The binder covers a patch on a thioredoxin family protein from Gammaproteobacteria. This surface is made largely of loops and mixes aromatic side chains, acidic groups and exposed backbone.

Target sequence: MKTYKKIFCLLLAVFSCNAFSFSEQPYNQGYSPERDPFSDFELAVKDAQKNNTTVLLILGGDWCIWCHKLSSFMKKEDSVRERWDETFTTMKVNVSEENYNDEFLSYLPEPQGYPFFVMINVEREIVGKKDTGGLESMWGGYSVSEFNQFIERWSDYNNSVIE

Starting binder, a helical miniprotein of 84 residues: MTLLEKVKRYVPEDYQTVSEESQKRIKELEQKIEEVSEEIKQNRGNRKLKFRLRRLLQEYFQNTGELERSIKRMKFINTVVNSL

Modelled complex:
Amino acid sequence: MKTYKKIFCLLLAVFSCNAFSFSEQPYNQGYSPERDPFSDFELAVKDAQKNNTTVLLILGGDWCIWCHKLSSFMKKEDSVRERWDETFTTMKVNVSEENYNDEFLSYLPEPQGYPFFVMINVEREIVGKKDTGGLESMWGGYSVSEFNQFIERWSDYNNSVIE
Amino acid sequence: MTLLEKVKRYVPEDYQTVSEESQKRIKELEQKIEEVSEEIKQNRGNRKLKFRLRRLLQEYFQNTGELERSIKRMKFINTVVNSL
């Protein structure tokens, strides 16, 4: 049983270095004022190195209606979420009255609104930013088409860096 | 004109139809917006205070009965914060 599981895991690693549900990582569970984003970022970078992904920071908070809409969208849209998880190591950064995370935010581009995306590569370079207003649908909520285009751009970036 | 007076001009005239919880939160946020605005006057260009103001303004408008991010309101927030 133990040996069979090892062989099976090796075969899965050959087919997919992308892991699996990043929603299980502690730094992506929610907007927690108690978490240290500096420590979380080091964990996220290590995971991104293993998975050949880009770190994507989501700046937001529990007060933020569009942050909840984003979480619901990802939960509902399986194919978007699967491509997202293959492309990004996602880390949530809390910005709230309980903890603004001022020091961590001082290293980041100024957010234009919330949620806000910052893309950071495994060399710890900021390689992009995105106001999520540009990912909204005319009908309310987030757009599958806009997310697919956004994901494709960053999937292309990841492939270019591997080569 | 104070920052809060400018902000209130973007609130729908019938905001009193929002929930009692939202009305209470609006009053709390107005006080916090005034406090941060005063701190910014004493510390112009402070990025930390500007980030806090952006966050407060976004939550404020969420409670005033506007359900979506209005392009007009987001442009207002950006203009105000960038001028400080």
């Amino acid at each position: 049983m133990k040996t069979y599981k090892k062989i099976f895991c090796l075969l899965l690693a050959v087919f997919s270095c992308n892991a699996f549900s990043f929603s299980e990582q502690p730094y992506n569970q929610g907007y927690s004022p108690e978490r240290d984003p500096f420590s979380d970022f080091e964990l996220a970078v290590k995971d991104a190195q293993k998975n050949n992904t880009t770190v994507l920071l989501i700046l937001g908070g529990d007060w933020c209606i569009w942050c909840h809409k984003l979480s619901s969208f990802m939960k509902k849209e399986d194919s978007v979420r699967e491509r997202w998880d293959e492309t990004f190591t996602t880390m949530k950064v809390n910005v709230s009255e309980e903890n603004y995370n001022d020091e961590f935010l001082s290293y980041l581009p100024e957010p234009q609104g919330y949620p806000f995306f910052v893309m950071i590569n495994v060399e710890r370079e900021i390689v992009g930013k995105k106001d999520t207003g540009g990912l909204e649908s005319m009908w309310g909520g987030y757009s599958v088409s806009e997310f697919n285009q956004f994901i494709e751009r960053w999937s292309d970036y990841n492939n270019s860096v591997i080569e | 004109m104070t920052l809060l007076e400018k902000v209130k001009r973007y609130v729908p005239e019938d905001y009193q139809t929002v929930s009692e919880e939202s009305q209470k939160r609006i009053k709390e946020l107005e006080q916090k917006i005034e406090e941060v605005s005063e701190e910014i006057k004493q510390n112009r260009g402070n990025r930390k205070l500007k980030f806090r103001l952006r966050r407060l303004l976004q939550e404020y408008f969420q409670n005033t009965g506007e359900l979506e991010r209005s392009i007009k309101r987001m442009k207002f927030i950006n203009t105000v914060v960038n001028s400080l």

The binder's third helix lies across the patch, from the target's S106 and E110 to its W63 and I65, while the second helix reaches the target's E97. All structures here are computed, and every verdict on binding is a prediction from a modeled interface, not a measurement. Each variant carries substitutions in the binder and is compared with the parent, the best design so far.

Problem. Is R47K+Q62H predicted to strengthen binding to the target?

Solution. No, predicted binding gets much weaker. In the parent, binder R47 hydrogen-bonds to the backbone of target S106 and L108. Binder Q62 does the same with target W63 and I65, and also rests against I65. The variant cannot be placed reliably. Histidine's ring may not reproduce glutamine's hydrogen-bond geometry, but the two substitutions are not tested separately. The starting design remains the parent.

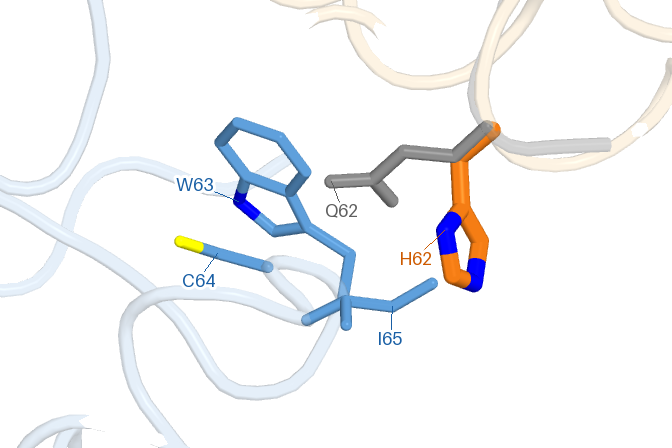
Q62H near target W63, C64 and I65, with the variant overlaid on the parent's pose; the old side chain is gray, the new one orange and the target's residues blue. These views use one predicted model apiece and draw its polar contacts as dashes; the text counts only contacts that most of the models share.

Problem. Which better describes R54L+L67I in the model: a stronger binder than the parent, or a weaker one?

Solution. A far weaker one in the model, with no dependable pose. Binder R54 forms a salt bridge with target E110, which leucine cannot do, while binder L67 sits in a loop without lasting target contact. The lost charge pair is the likelier cause, though a change in the loop could contribute.

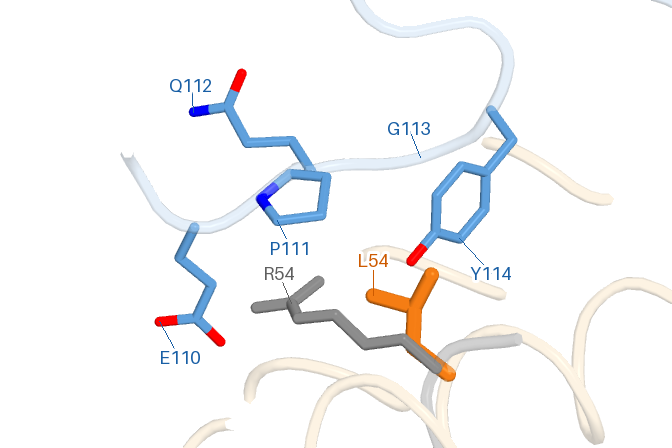
R54L, overlaid on the parent's pose, beside target residues E110 through Y114.

Problem. Classify the predicted effect of K75E on binding as increased, decreased or unchanged.

Solution. Essentially unchanged, by prediction. Binder position 75, in the fourth helix, makes no steady contact with the target as either lysine or glutamate. That probably explains why even a charge reversal passes unnoticed. The parent is kept.

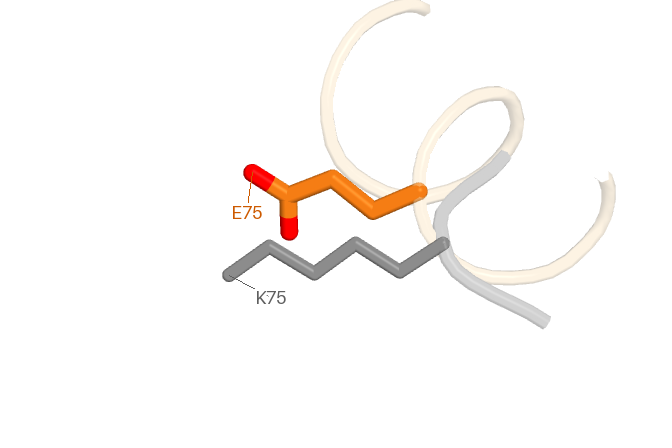
K75E, with no target residue near enough to be drawn.

Problem. Does R25E strengthen the modeled binding?

Solution. No, modeled binding becomes far weaker. Binder R25, in the second helix, makes a salt bridge with target E97, and with glutamate there the complex has no well-defined arrangement. Attraction presumably turns into repulsion, at a spot where the binder's E59 already brings negative charge close to the target's E97.

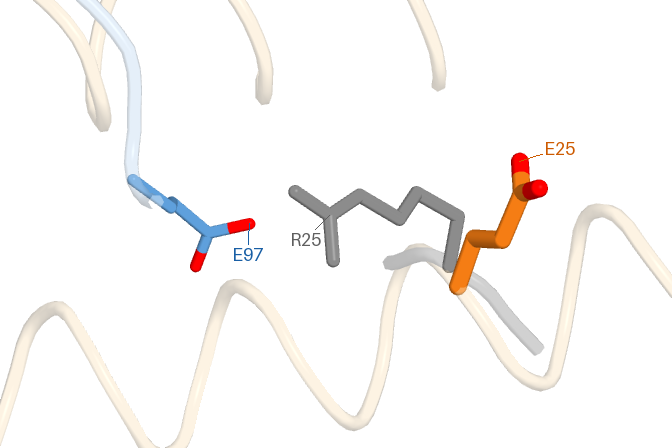
R25E and target E97, with the variant superimposed on the parent's pose.

Problem. Is R47Y+F51Y expected to be a stronger binder than the parent, or a weaker one?

Solution. A much weaker one is expected, and its position on the target is uncertain. Binder F51 lies against target L105, E110 and P111, where tyrosine's added hydroxyl may lack room or a partner. Tyrosine at binder position 47 also puts a bulky ring where arginine bonds to the target's backbone. Either substitution could be responsible.

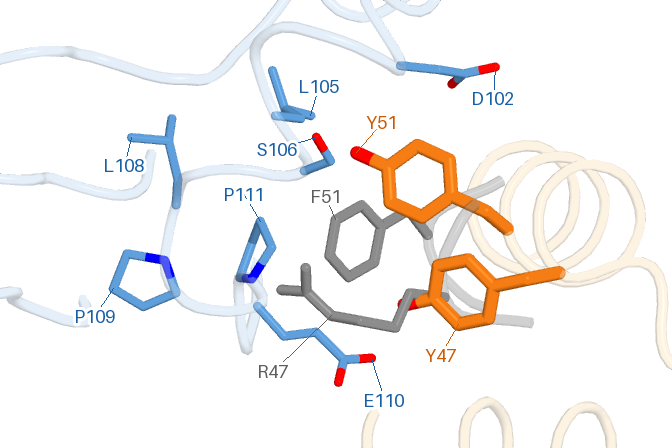
F51Y and R47Y with target D102, L105, S106 and L108 through P111.

Problem. Does R25P+L56F leave predicted binding increased, decreased or unchanged?

Solution. Decreased, according to the prediction. Proline gives up the salt bridge from binder R25 to target E97 and tends to disrupt helices. Binder L56 only grazes target E97 and Y100, and phenylalanine there finds no steady contact.

The binder also shifts. Its K32 loses both packing and a salt bridge with target E97, its K48 moves from target D102 to Y100, and its F51 picks up target W63 and V95. These new contacts apparently do not repay the loss of two charge pairs.

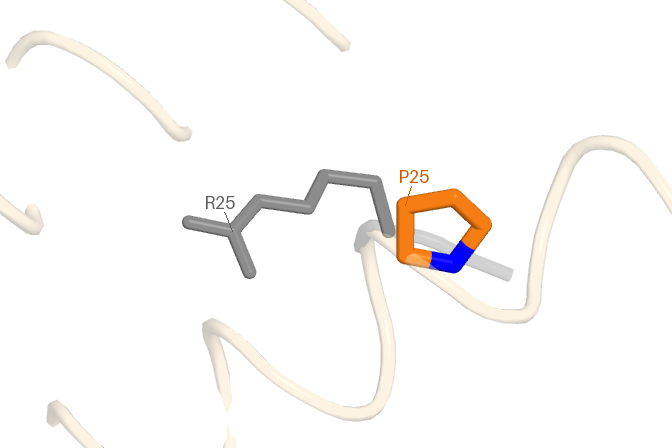
R25P, with the old binder overlaid on the new pose and no target residue close enough to show.

Problem. Is binding predicted to strengthen with R47I+L56Q?

Solution. No, it is predicted to weaken sharply, and no trustworthy pose emerges. Isoleucine's side chain cannot donate the hydrogen bonds that binder R47 gives to target S106 and L108. Glutamine makes binder position 56, at the fringe of target E97 and Y100, more polar and might unsettle the binder's own packing. The pair does not reveal which matters.

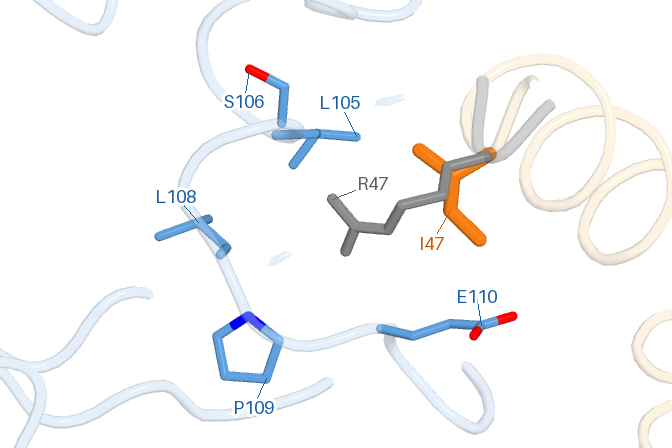
R47I, placed on the parent's pose, near target L105, S106, L108, P109 and E110.

Problem. Which better describes the modeled E59L variant: stronger than the parent, or weaker?

Solution. Much weaker, as modeled. Binder E59 leans on target W63 and lies near the like-charged target E97. Leucine would seem to remove a repulsion while suiting the tryptophan, yet the variant has no convincing placement. The contacts do not explain this result.

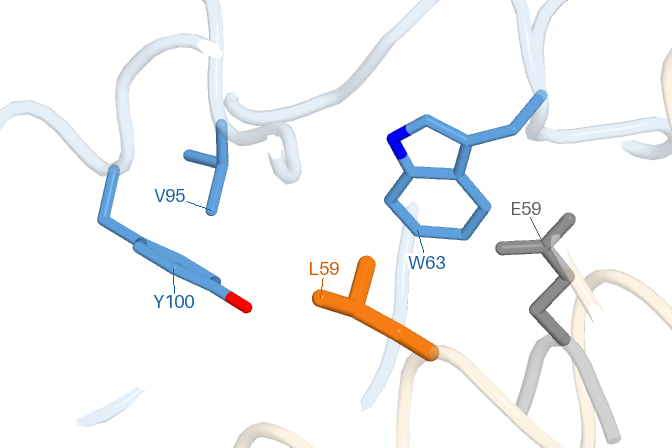
E59L with target W63, V95 and Y100.

Problem. Classify the expected effect of E59T on binding: increased, decreased or unchanged.

Solution. Expected binding is greatly decreased, again without a reliable pose. Threonine is short, branched and less favorable in helices, and may not reach target W63. Since both a nonpolar and a small polar replacement fare badly, glutamate may have a role that its target contacts miss, perhaps in organizing nearby positive side chains on the binder.

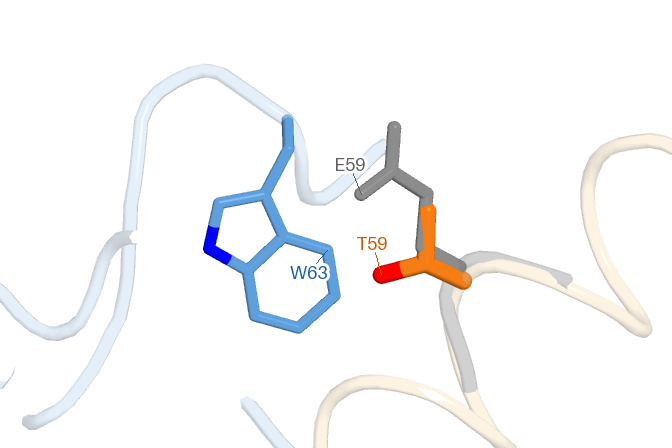
E59T beside target W63, with the variant overlaid on the parent's pose.

Problem. Does R47E+Q58L strengthen computed binding?

Solution. No, computed binding is far weaker and the pose is unresolved. Binder Q58 packs against target W63 and Y114 and hydrogen-bonds to the Y114 backbone. Leucine could keep the packing but not that bond. Glutamate at binder position 47 cannot donate to the backbone of target S106 and L108, and it brings negative charge to an acidic surface. Both are plausible causes.

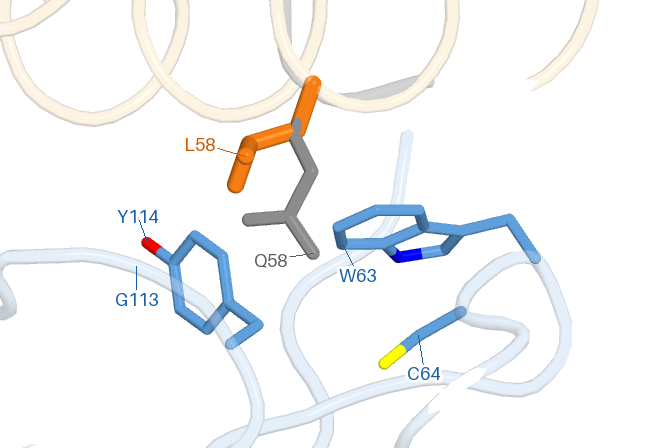
Q58L, superimposed on the parent's pose, among target W63, C64, G113 and Y114.

Problem. Is R47K+R55A predicted to be a stronger binder than the parent, or a weaker one?

Solution. A stronger binder, by prediction, and it becomes the new parent. Binder K47 preserves arginine's hydrogen bonds to the backbone of target S106 and L108. At binder position 55, arginine lies against target W63 and Y100, whereas alanine meets W63 and Y114. Binder F51 gains a backbone hydrogen bond to target Y114 and binder Q62 now packs against target W63, although binder K32 stops packing against target E97.

A small, helix-friendly residue may let the third helix settle closer to the aromatic rings, but neither substitution is tested alone. Lysine's acceptance here does point toward Q62H as the problem in R47K+Q62H.

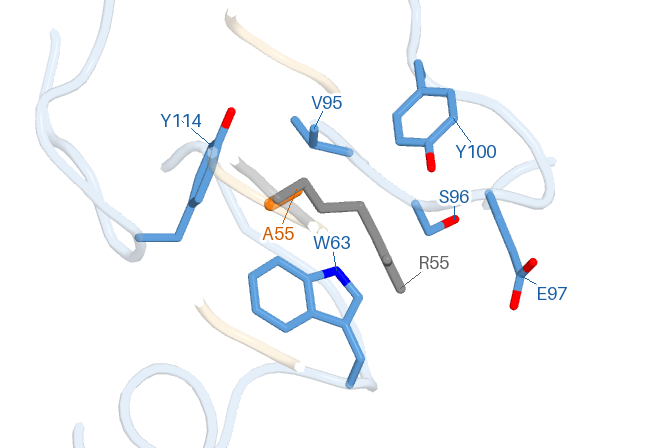
R55A with target W63, V95, S96, E97, Y100 and Y114.

Problem. Classify predicted binding after K47E+R54W as increased, decreased or unchanged.

Solution. The prediction is a steep decrease, with no credible pose. In the new parent, binder R54 packs against and forms a salt bridge with target E110, and hydrogen-bonds to the backbone of target P111 and Q112. Tryptophan has no charge and is unlikely to rebuild this network. Glutamate also removes binder K47's bonds to target S106 and L108, so the blame cannot be divided.

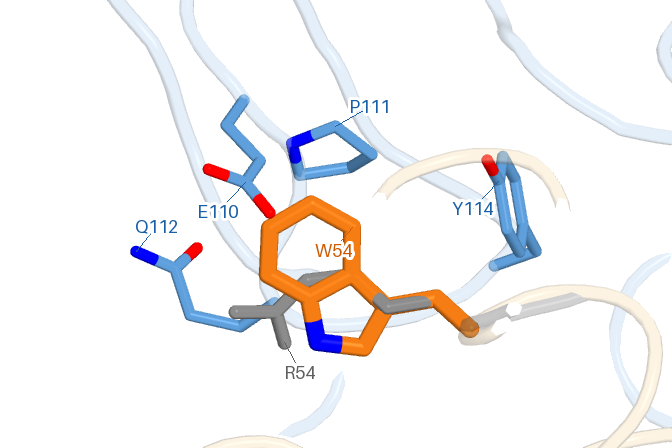
R54W, overlaid on the parent's pose, near target E110, P111, Q112 and Y114.

Problem. Does K47V+I71K strengthen binding in the model?

Solution. No, modeled binding stays about the same. Valine loses binder K47's hydrogen bonds to target S106 and L108 and merely brushes target E110. Lysine loses the contact between binder I71, in the fourth helix, and target G133. Unless the substitutions offset each other, neither interaction is essential in this parent, which cautions against blaming earlier losses on position 47 alone. The parent stays.

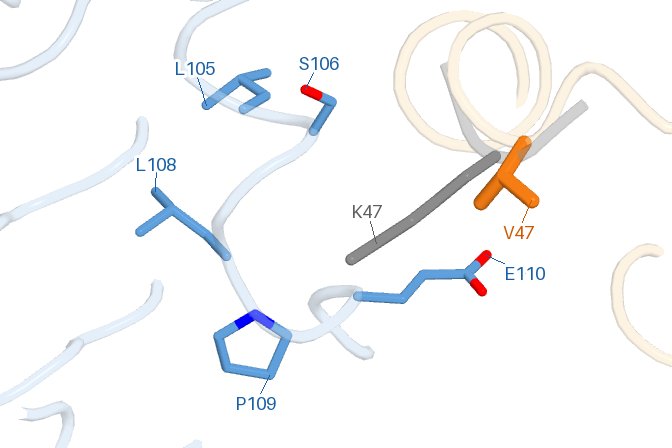
K47V with target L105, S106, L108, P109 and E110.

Problem. Which better describes the prediction for F51A+R69L: a stronger binder than the parent, or a weaker one?

Solution. Neither; it is predicted to bind about equally, and is not carried forward. Alanine at binder position 51 loses target L105 and E110 but keeps P111 and the backbone hydrogen bond to Y114. In a binder loop, R69 packs against target M138 and bonds to its backbone, whereas leucine only skims target W66. Binder R54 trades packing on target E110 for Q112, and binder Q62 and N78 stop packing against target W63 and Q112, respectively.

The contacts do not explain why so many losses cost so little. The phenyl ring appears dispensable here, so any harm from F51Y would more likely come from what tyrosine adds.

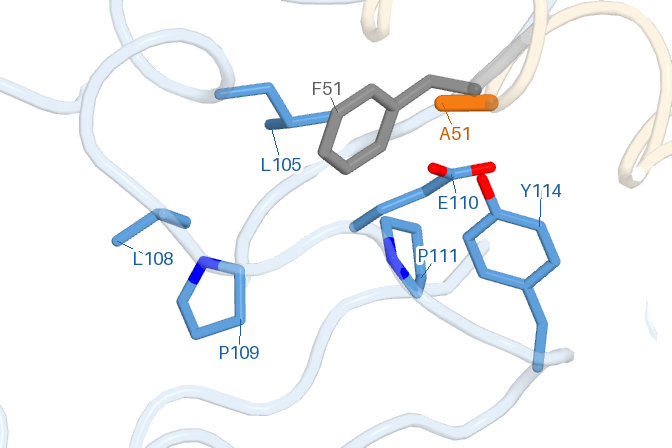
F51A among target L105, L108 through P111, and Y114.

Problem. Classify the computed effect of R69M on binding as increased, decreased or unchanged.

Solution. Computed binding is roughly unchanged, and the parent is retained. Binder position 69 exchanges its contacts with target M138 for a backbone hydrogen bond to target W66. Binder E68 gains a salt bridge with target K69, and binder K48 and R54 gain packing on target S106 and P111, respectively. Meanwhile, binder R54 loses its bond to target Q112 and binder Q62 its packing on target W63. The gains and losses seem to balance.

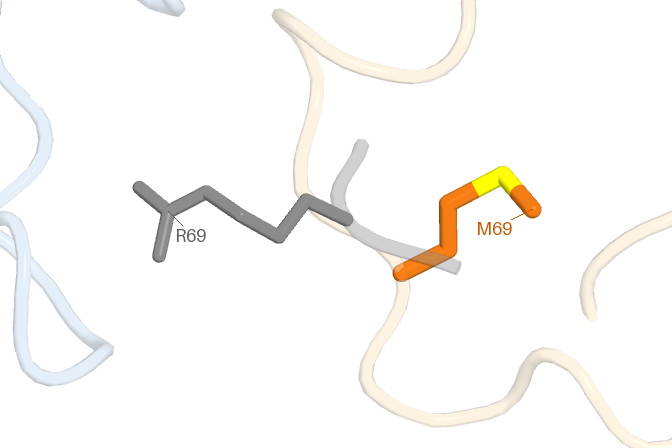
R69M, with the old binder superimposed on the new pose and no target residue near enough to be drawn.

Problem. Is R25W+K32I expected to strengthen binding?

Solution. No, expected binding gets much weaker. Binder R25 and K32 each form a salt bridge with target E97. Tryptophan only rests against that glutamate, and isoleucine scarcely reaches it. Binder N78 gains a hydrogen bond to the backbone of target Q112, while binder R54 loses packing on target E110. Together with the other variants at position 25, this suggests that nonpolar contact is a poor substitute for positive charge beside target E97.

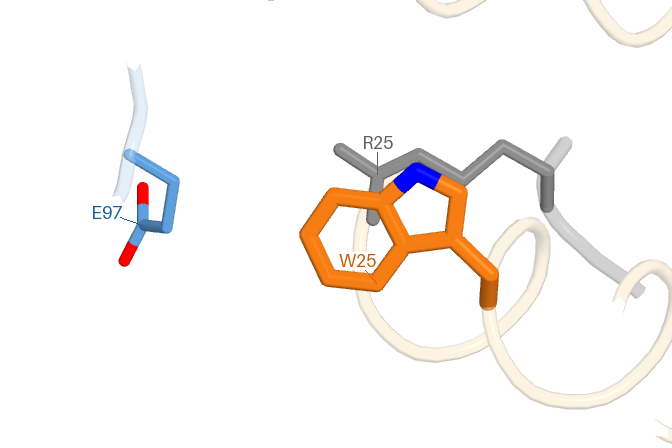
R25W next to target E97.

Problem. Which better describes K48A as modeled: a stronger binder than the parent, or a weaker one?

Solution. A stronger binder in the model, and it takes over as parent. Binder K48 touches target D102 without forming a salt bridge, and alanine keeps that contact. Binder F51 gains packing on target L108 and binder R69 on target E136, while binder Q62 loses its packing on target W63. The benefit belongs to this single substitution, possibly because alanine favors the helix and removes a long, flexible side chain that was contributing little.

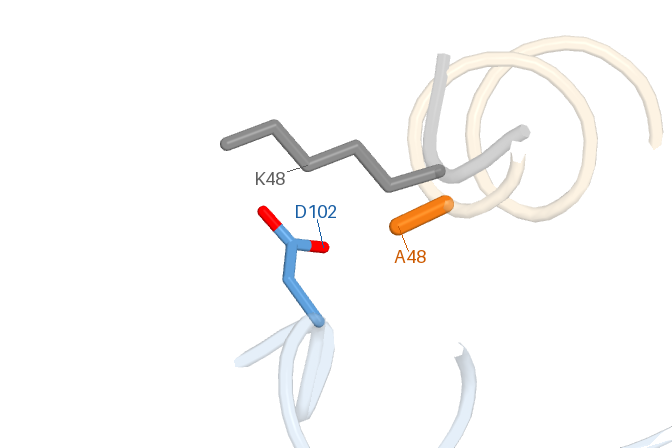
K48A next to target D102.

Problem. Classify the predicted effect of R44P on binding: increased, decreased or unchanged.

Solution. About unchanged, as predicted, so the parent stands. Binder position 44 has no lasting target contact as arginine or proline, and its loop probably accommodates proline more easily than a helix would. Binder R69 and N78 lose packing on target E136 and Q112, respectively, at no clear cost.

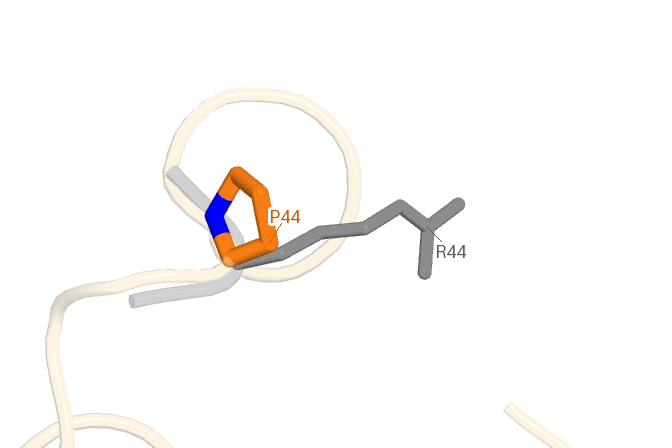
R44P, with no target residue close enough to show.

The best design overall carries R47K+K48A+R55A. It is predicted to bind far better than the starting design, and its interface is modeled with confidence.

Final binder sequence: MTLLEKVKRYVPEDYQTVSEESQKRIKELEQKIEEVSEEIKQNRGNKALKFRLRALLQEYFQNTGELERSIKRMKFINTVVNSL

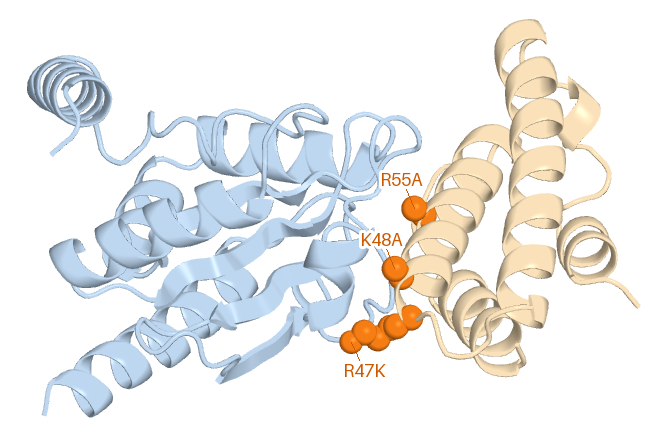
The whole final complex, with the target pale blue, the binder pale orange and the side chains that differ from the start as orange spheres.

The predictions favor a binder that meets this target's acidic groups with positive charge: binder R25 and K32 at target E97, and binder R54 at target E110. Binder R52 pairs similarly with target D102, though it is never varied. Around target W63, I65 and Y114, they favor keeping binder Q58 and Q62, whose amides bond to exposed backbone, along with binder E59. The evidence for R54, K32 and the glutamines comes only from paired substitutions.

Where the third helix presses against the target, the predictions favor small side chains: alanine at binder position 48 and, with lysine at 47, alanine at 55. Binder F51 makes broad contact with the target's L105 to P111 stretch, yet positions 47, 51 and 69 each tolerate some replacements, as do the peripheral positions 44, 71 and 75. The predictions argue against acidic or nonpolar residues at binder position 25, against leucine or threonine at 59, and against combinations that trade the polar groups at 54 or 58 for hydrophobic ones.